The target is the response regulator inhibitor for the tor operon, from Enterobacteriaceae.

Target sequence: METMSTKQGRVNNDQLVDMKFITADSGMGDKWFYRLMSEGRFPRPIKLGRLSRWLAKDYYAWKDAQISNSAEEFEKRQREAFKRAEAKRSKHQKHVVGVA

Starting binder sequence: SNLSPEEIAIVSDKFEIAIDMARTKLEEVEEDRAAAGPSGILPPELDRSYRRDLRIYKSELEEMYEEHGQYYSEELISDYRQVISLIEEFLAQ

Modelled complex:
């Protein structure tokens, strides 16, 4: 269950998927999705009688958002690390590089 | 203490989601039983996994009902009772 792009290996957007598919595709357990739904952080299912199904497009939109958010968090951490390193170099220059 | 209408809506929504989770697991049991042929006997590892999950879900549903049951609609309580009954039937096998 590996993709090189968001489109590779995906079922059609209009297809309905069940929780078995979602757990297999995501690698996360069903309780984790239950928790996210109760927090409003995962799409609610379409109810077909007593059965719960998700539109594949809604699941994939959620998945894509998680990937984008993770990339943004990584970039944010890199900016903060660079900022701290820059500040450290500035202090080091004040203590070490005095032109005698 | 008494919950406000907004709080009742929130706890009812969480209860409905928990019921939904248990129903989905029971649906998976029935699908896998059908796939196992006329006997309906699940592979032992799969059976153990389903029993473990459904025991947990039953316990969590019962806790939610004990804590907020007075606020749930009759329809929601009916759904809960049906799901518990189905879980108990499965576990008794």
């Amino acid at each position: 269950m590996e993709t090189m792009s968001t489109k590779q290996g995906r079922v059609n957007n209009d297809q309905l998927v069940d929780m078995k598919f979602i757990t297999a595709d995501s690698g996360m357990g069903d309780k984790w999705f239950y928790r996210l739904m109760s927090e409003g952080r995962f799409p609610r299912p379409i109810k077909l009688g007593r059965l719960s199904r998700w539109l594949a497009k809604d699941y994939y939109a959620w998945k894509d958002a998680q990937i984008s958010n993770s990339a943004e968090e990584f970039e944010k951490r890199q900016r903060e690390a660079f900022k701290r390193a820059e500040a450290k170099r500035s202090k080091h220059q004040k203590h070490v590089v005095g032109v005698a | 203490s008494n919950l406000s209408p907004e709080e009742i809506a929130i706890v009812s929504d969480k209860f409905e989601i928990a019921i939904d989770m248990a129903r989905t697991k029971l649906e998976e049991v029935e699908e896998d039983r059908a796939a196992a042929g006329p006997s309906g006997i699940l592979p032992p590892e799969l059976d153990r996994s389903y029993r473990r999950d459904l025991r947990i879900y039953k316990s969590e549903l019962e806790e939610m009902y004990e804590e907020h049951g007075q606020y749930y609609s009759e329809e929601l309580i009916s759904d809960y009772r049906q799901v518990i009954s189905l879980i108990e039937e499965f576990l008794a096998q």

All structures here are predicted, and every shift in binding comes from a computational assessment of them, not from measurement.

## Design 1: R23->F

What happens when R23->F puts an aromatic ring on the starting binder's first helix? Predicted binding is improved. R23 lay against the target's R50, bringing like charges together, and phenylalanine keeps the contact without the charge, which probably relieves repulsion. Elsewhere, binder Y57 loses its hydrogen bond to target D30, and binder E27 comes near the similarly charged target D18. This design becomes the reference, the standard for comparison and the base for further changes.

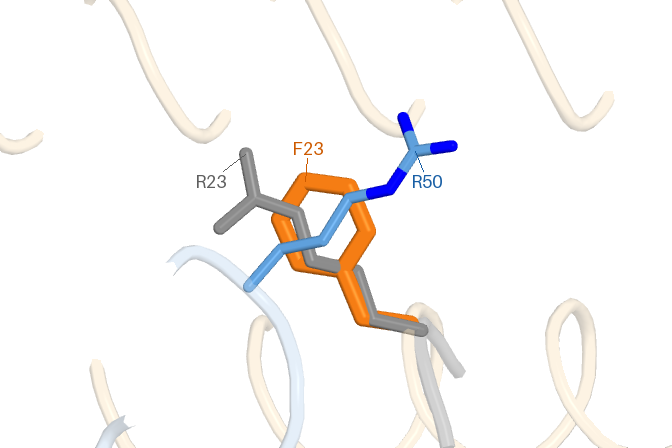
R23->F beside target R50, with the old side chain in gray, the new one in orange and the target in blue. In every panel, a dashed line is a polar contact in that particular model; the text goes by what most predictions agree on, which may be fewer bonds.

## Design 2: E16->F

How does E16->F, earlier in the same helix, compare with the reference? The predicted effect is positive. The binder gives up a salt bridge to target R44, and the ring settles against target K47, whose long hydrocarbon stem can suit a nonpolar partner. Binder D20 also gains hydrogen bonds to target Y34 and S52, so part of the benefit may be indirect. The reference now carries F16 and F23.

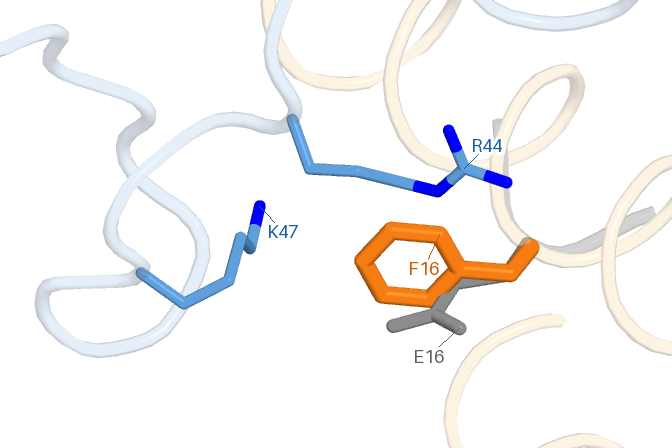
E16->F with target R44 and K47.

## Design 3: I17->V

Does it matter if I17->V trims one carbon from a side chain on the first helix? The change is predicted to be deleterious. Valine touches the same target residues as isoleucine, Y34, M37 and S38, but may fill the space less snugly. Farther along, the salt bridge from binder D32 to target K20 disappears. I17 stays.

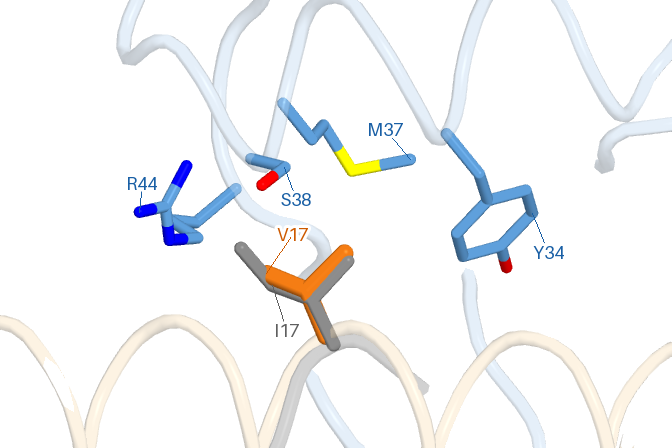
I17->V among target Y34, M37, S38 and R44.

## Design 4: Y57->R

What does Y57->R do on the binder's second helix? Predicted binding is sharply reduced. The tyrosine rests against target K31, whereas the arginine design cannot be placed reliably on the target, leaving no new contacts to interpret. Repulsion between arginine and that lysine is one possible cause. The reference keeps Y57.

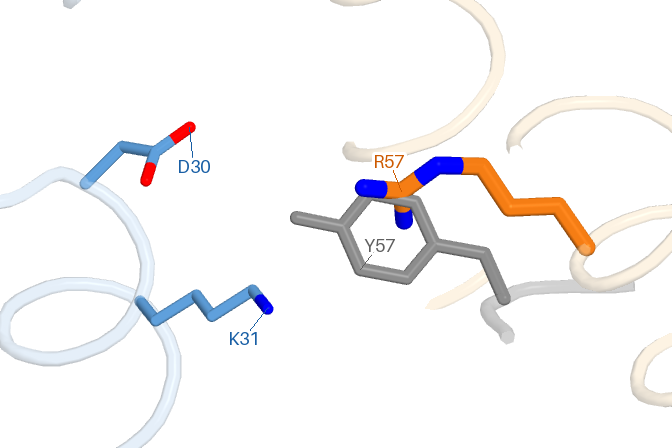
Y57->R near target D30 and K31.

## Design 5: Y57->H

And if Y57->H puts a smaller, mostly uncharged ring there? The predicted effect is negative. Histidine loses the tyrosine's contact with target K31 and finds no lasting partner. Charge alone therefore seems unlikely to explain this position, and the size or shape of tyrosine may count too. The change is set aside.

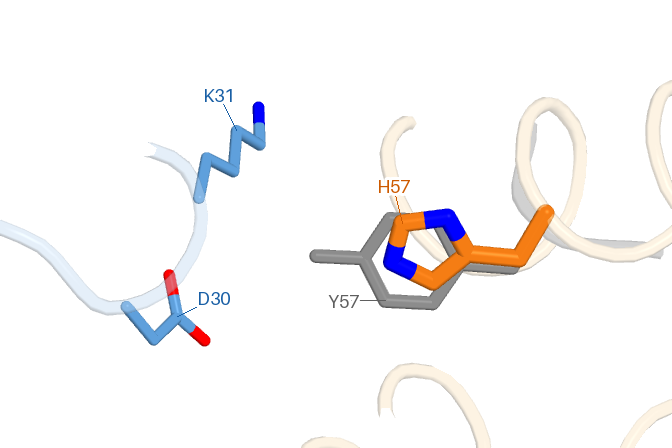
Y57->H with target D30 and K31.

## Design 6: T24->S

How does the binder respond to T24->S, which removes a methyl group midway along the first helix? Predicted binding is reduced. Threonine touches target M19 and forms a hydrogen bond to target Y34, while serine merely lies against Y34. Both have a hydroxyl, so the methyl probably supplies nonpolar contact and helps orient that hydroxyl. T24 is retained.

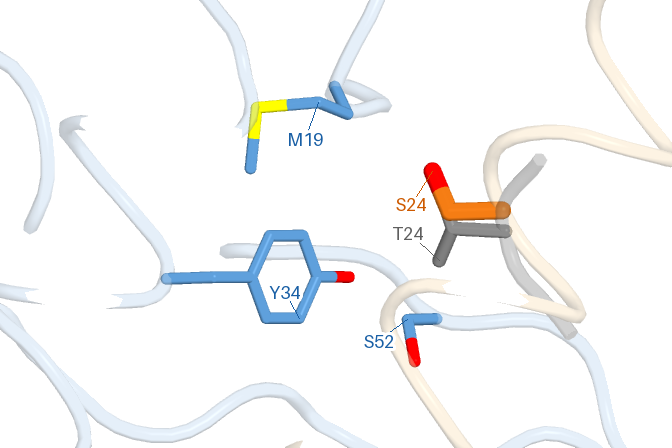
T24->S alongside target M19, Y34 and S52.

## Design 7: M21->F

What comes of exchanging one hydrophobic side chain for another with M21->F, on the first helix? It is predicted to be strongly deleterious. Methionine lies against target K31 and Y34. Phenylalanine meets both and reaches target D30 as well, while binder D53 loses its salt bridge to K31. The rigid ring may crowd a site that a flexible chain can follow, so M21 remains.

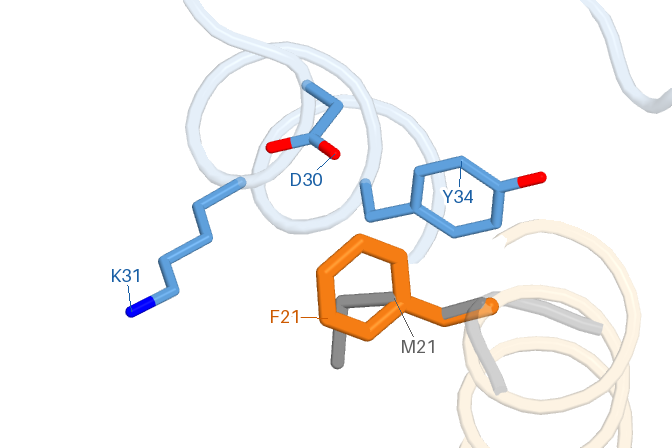
M21->F with target D30, K31 and Y34.

## Design 8: E28->F

How does a ring fare later in the first helix, through E28->F? The change is predicted to be beneficial. Glutamate sat near another negative charge, target D30, whereas phenylalanine nestles against target M19, K20 and D30. Less repulsion and more nonpolar contact probably both help. Binder F16 also reaches target P45, while binder Y57 loses touch with target K31. F28 joins F16 and F23 in the reference.

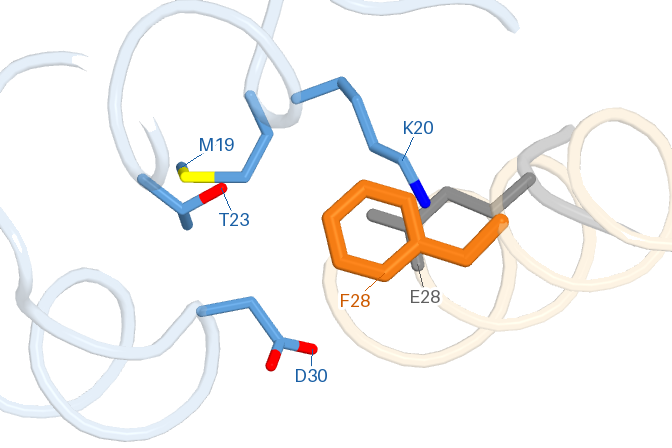
E28->F among target M19, K20, T23 and D30.

## Design 9: D32->L

What if D32->L replaces an acid near the end of the first helix? Predicted binding is reduced. Aspartate forms a salt bridge with target K20, and leucine makes no persistent contact in its place. This charge appears to have a useful partner, and the reference keeps it.

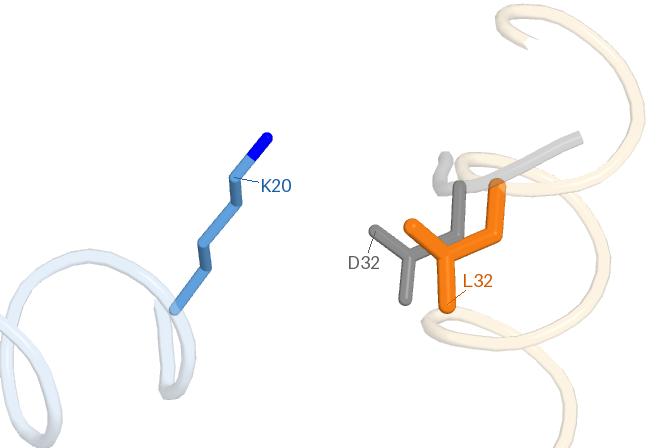
D32->L beside target K20.

## Design 10: F28->R

How does a positive charge compare with the ring when F28->R is made? The predicted effect is negative. Arginine might seem a match for target D30, but it touches only target K20, giving up the ring's contacts with target M19 and D30. The bridge from binder D32 to K20 also goes. This patch seems to prefer a broad nonpolar face to either charge, and F28 stays.

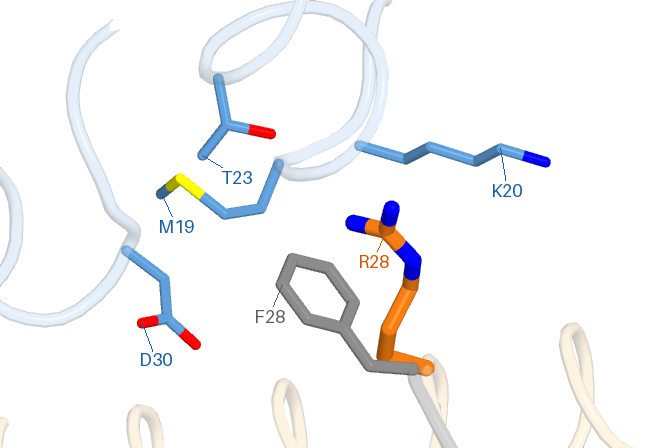
F28->R with target M19, K20, T23 and D30.

## Design 11: E31->W

Does E31->W, late in the first helix, make a difference? It is predicted to be neutral. Glutamate lies close to the negatively charged target D18, and tryptophan removes that pairing while leaning on target D18 and K20. However, binder D32 loses its bridge to K20, so gains and losses may cancel. The change is not carried forward.

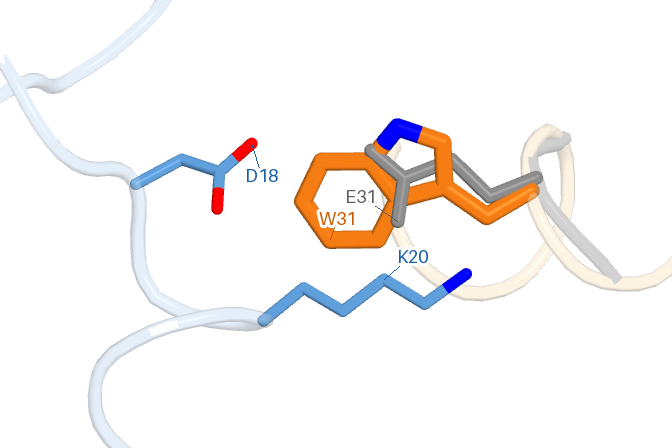
E31->W near target D18 and K20.

## Design 12: M21->I

What happens when M21->I brings a branched side chain to the middle of the first helix? The change is predicted to be deleterious. Both residues touch target Y34, and binder I17 shifts from target S38 to Y34, which does little to explain the loss. Together with the phenylalanine result, it suggests that methionine's slender, flexible shape matters. The reference retains M21.

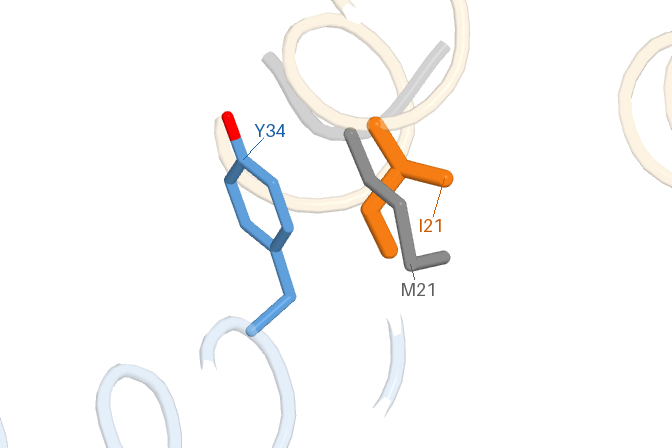
M21->I beside target Y34.

## Design 13: D53->Q

What follows when D53->Q removes a charge from the second helix? Predicted binding is essentially unchanged. The salt bridge to target K31 is lost, and glutamine has no consistent partner. Meanwhile, binder I17 gains contact with target Y34 and binder M21 with K31. Either these compensate or the bridge contributes little, which would make it an unlikely sole cause of the M21->F result. D53 is kept.

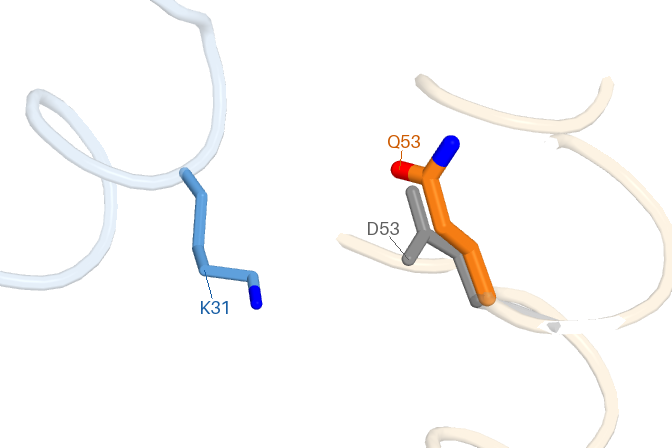
D53->Q with target K31.

## Design 14: L86->Y

How does the third helix take L86->Y? The predicted effect is negligible. Leucine and tyrosine each rest against target R50, and the larger ring finds no further partner, so its extra surface apparently goes unused. The reference stays as it is.

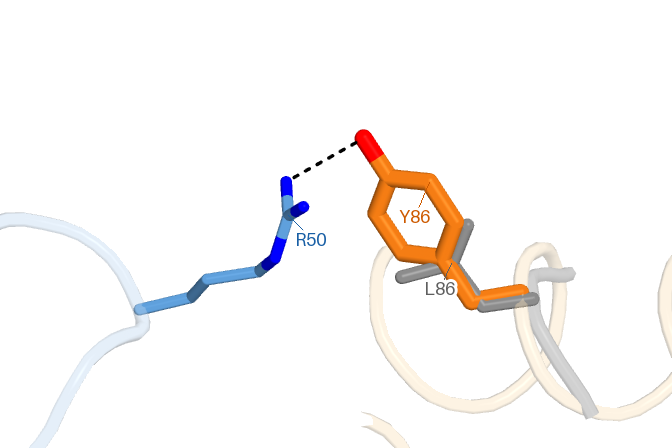
L86->Y next to target R50.

## Design 15: E31->L

Back on the first helix, what does E31->L do? It is predicted to be neutral. Leucine removes the like-charge pairing with target D18 and touches target K20, this time leaving the bridge from binder D32 intact. Since neither leucine nor tryptophan helps, the simpler reading is that this position has little influence. E31 remains.

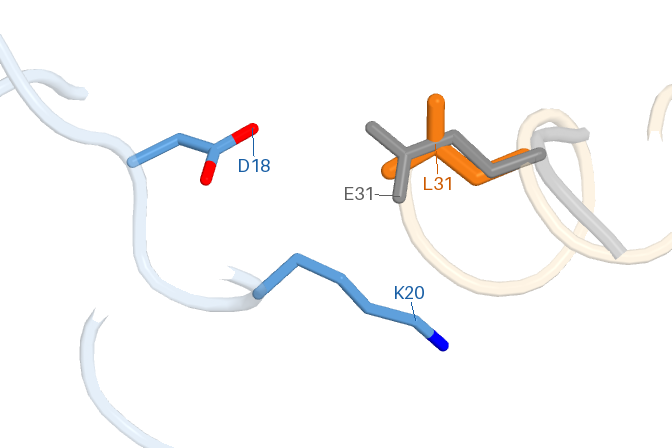
E31->L with target D18 and K20.

## Design 16: I17->W

What if I17->W puts a much larger side chain on the first helix? Predicted binding is about the same. In the reference, isoleucine touches target M37 and S38, and tryptophan extends this to target Y34, R44 and P45. Yet binder F16 loses its hold on target P45 and K47, and binder D53 loses its bridge to target K31. The ring seems to gain contact at other residues' expense, and I17 is retained.

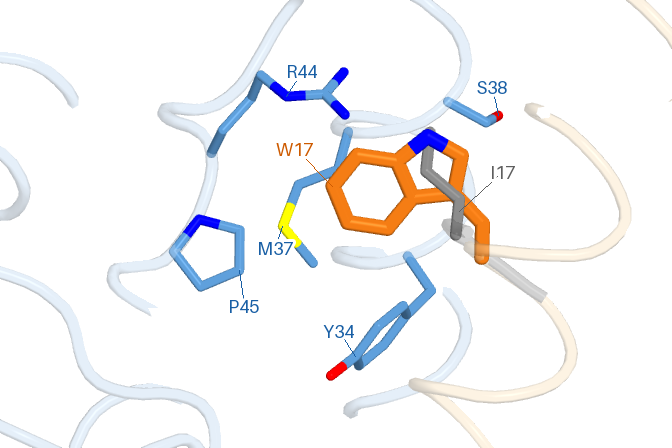
I17->W among target Y34, M37, S38, R44 and P45.

## Design 17: D13->S

Does D13->S, early in the first helix, alter the picture? The predicted effect is neutral. Aspartate forms a salt bridge with target R44, which serine only grazes. The bridge seems to add little, as is common when water can readily surround both charges. The reference keeps D13.

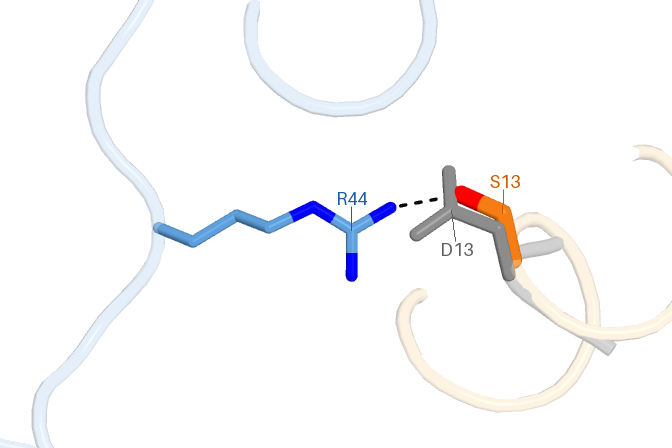
D13->S beside target R44.

## Design 18: D20->P

What is the effect of D20->P, in the middle of the first helix? Predicted binding is greatly reduced. Aspartate lies against target Y34, forms hydrogen bonds to it and to target S52, and pairs with target K47. With proline, no dependable bound arrangement emerges. Proline cannot make those polar interactions and also tends to disrupt helices, so either effect could be responsible. D20 stays.

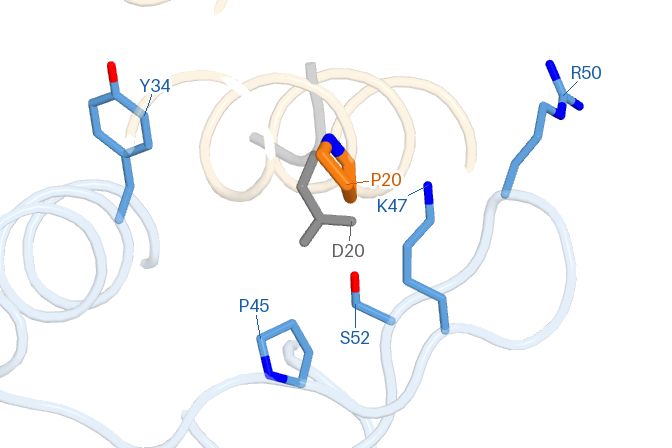
D20->P with target Y34, P45, K47, R50 and S52.

## Design 19: L86->E

What does L86->E do by placing an acid on the third helix? Predicted binding is effectively unchanged. Glutamate keeps leucine's contact with target R50 and adds a salt bridge to it. The cost of drawing charged groups out of water may offset the attraction, and the tyrosine result likewise suggests a tolerant position. L86 is kept.

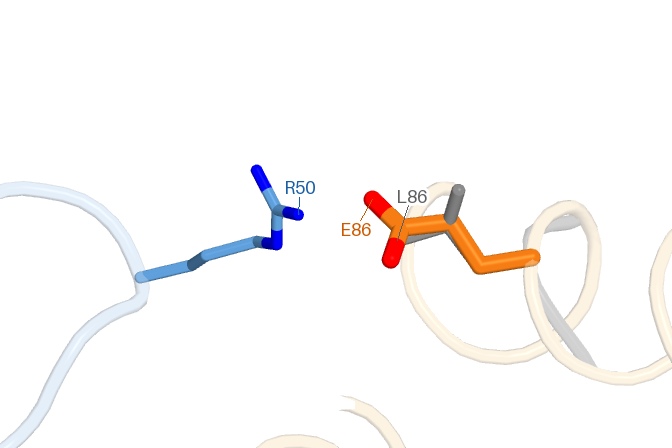
L86->E beside target R50.

## What the predictions favor

The best overall is design 8, which combines R23->F, E16->F and E28->F and is predicted to bind far better than the starting binder.

Final binder sequence: SNLSPEEIAIVSDKFFIAIDMAFTKLEFVEEDRAAAGPSGILPPELDRSYRRDLRIYKSELEEMYEEHGQYYSEELISDYRQVISLIEEFLAQ

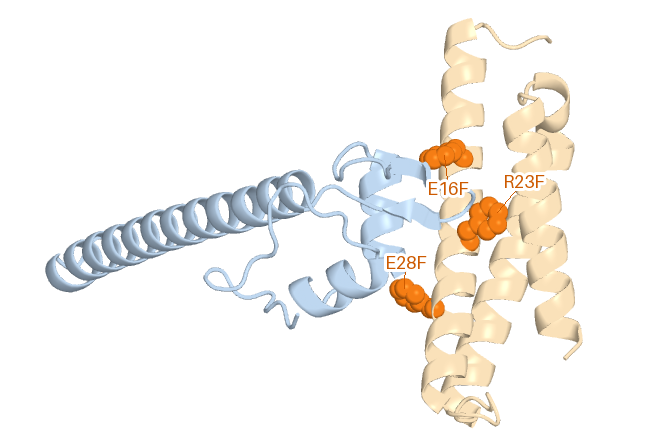
The whole final complex, with the target in pale blue, the binder in pale orange and the side chains that differ from the start as orange spheres.

The binder's first helix carries most of the modelled interface. The predictions favor phenylalanine at binder position 16 against target P45 and K47, at 23 against target R50, and at 28 against target M19, K20 and D30. At 23 and 28, the ring replaces a charge that faced a like charge on the target.

Around target Y34, the preference is for particular shapes: a flexible methionine at binder position 21, threonine at 24, and at least the bulk of isoleucine at 17. Binder D20 appears worth keeping for its polar bonds to target Y34, K47 and S52, although it is compared only with proline. An acid is also favored at binder position 32, opposite target K20. Tyrosine is preferred at 57, though that comparison precedes F28, and Y57 has no steady target contact in the final complex. Binder positions 13, 31, 53 and 86 tolerate the changes tried without a predicted gain.

The predictions argue against proline at binder position 20, a ring or a branched chain at 21, smaller residues at 17 or 24, either charge at 28, leucine at 32, and arginine or histidine at 57. They favor side chains that fit their own patch of the target and leave their neighbors' contacts in place.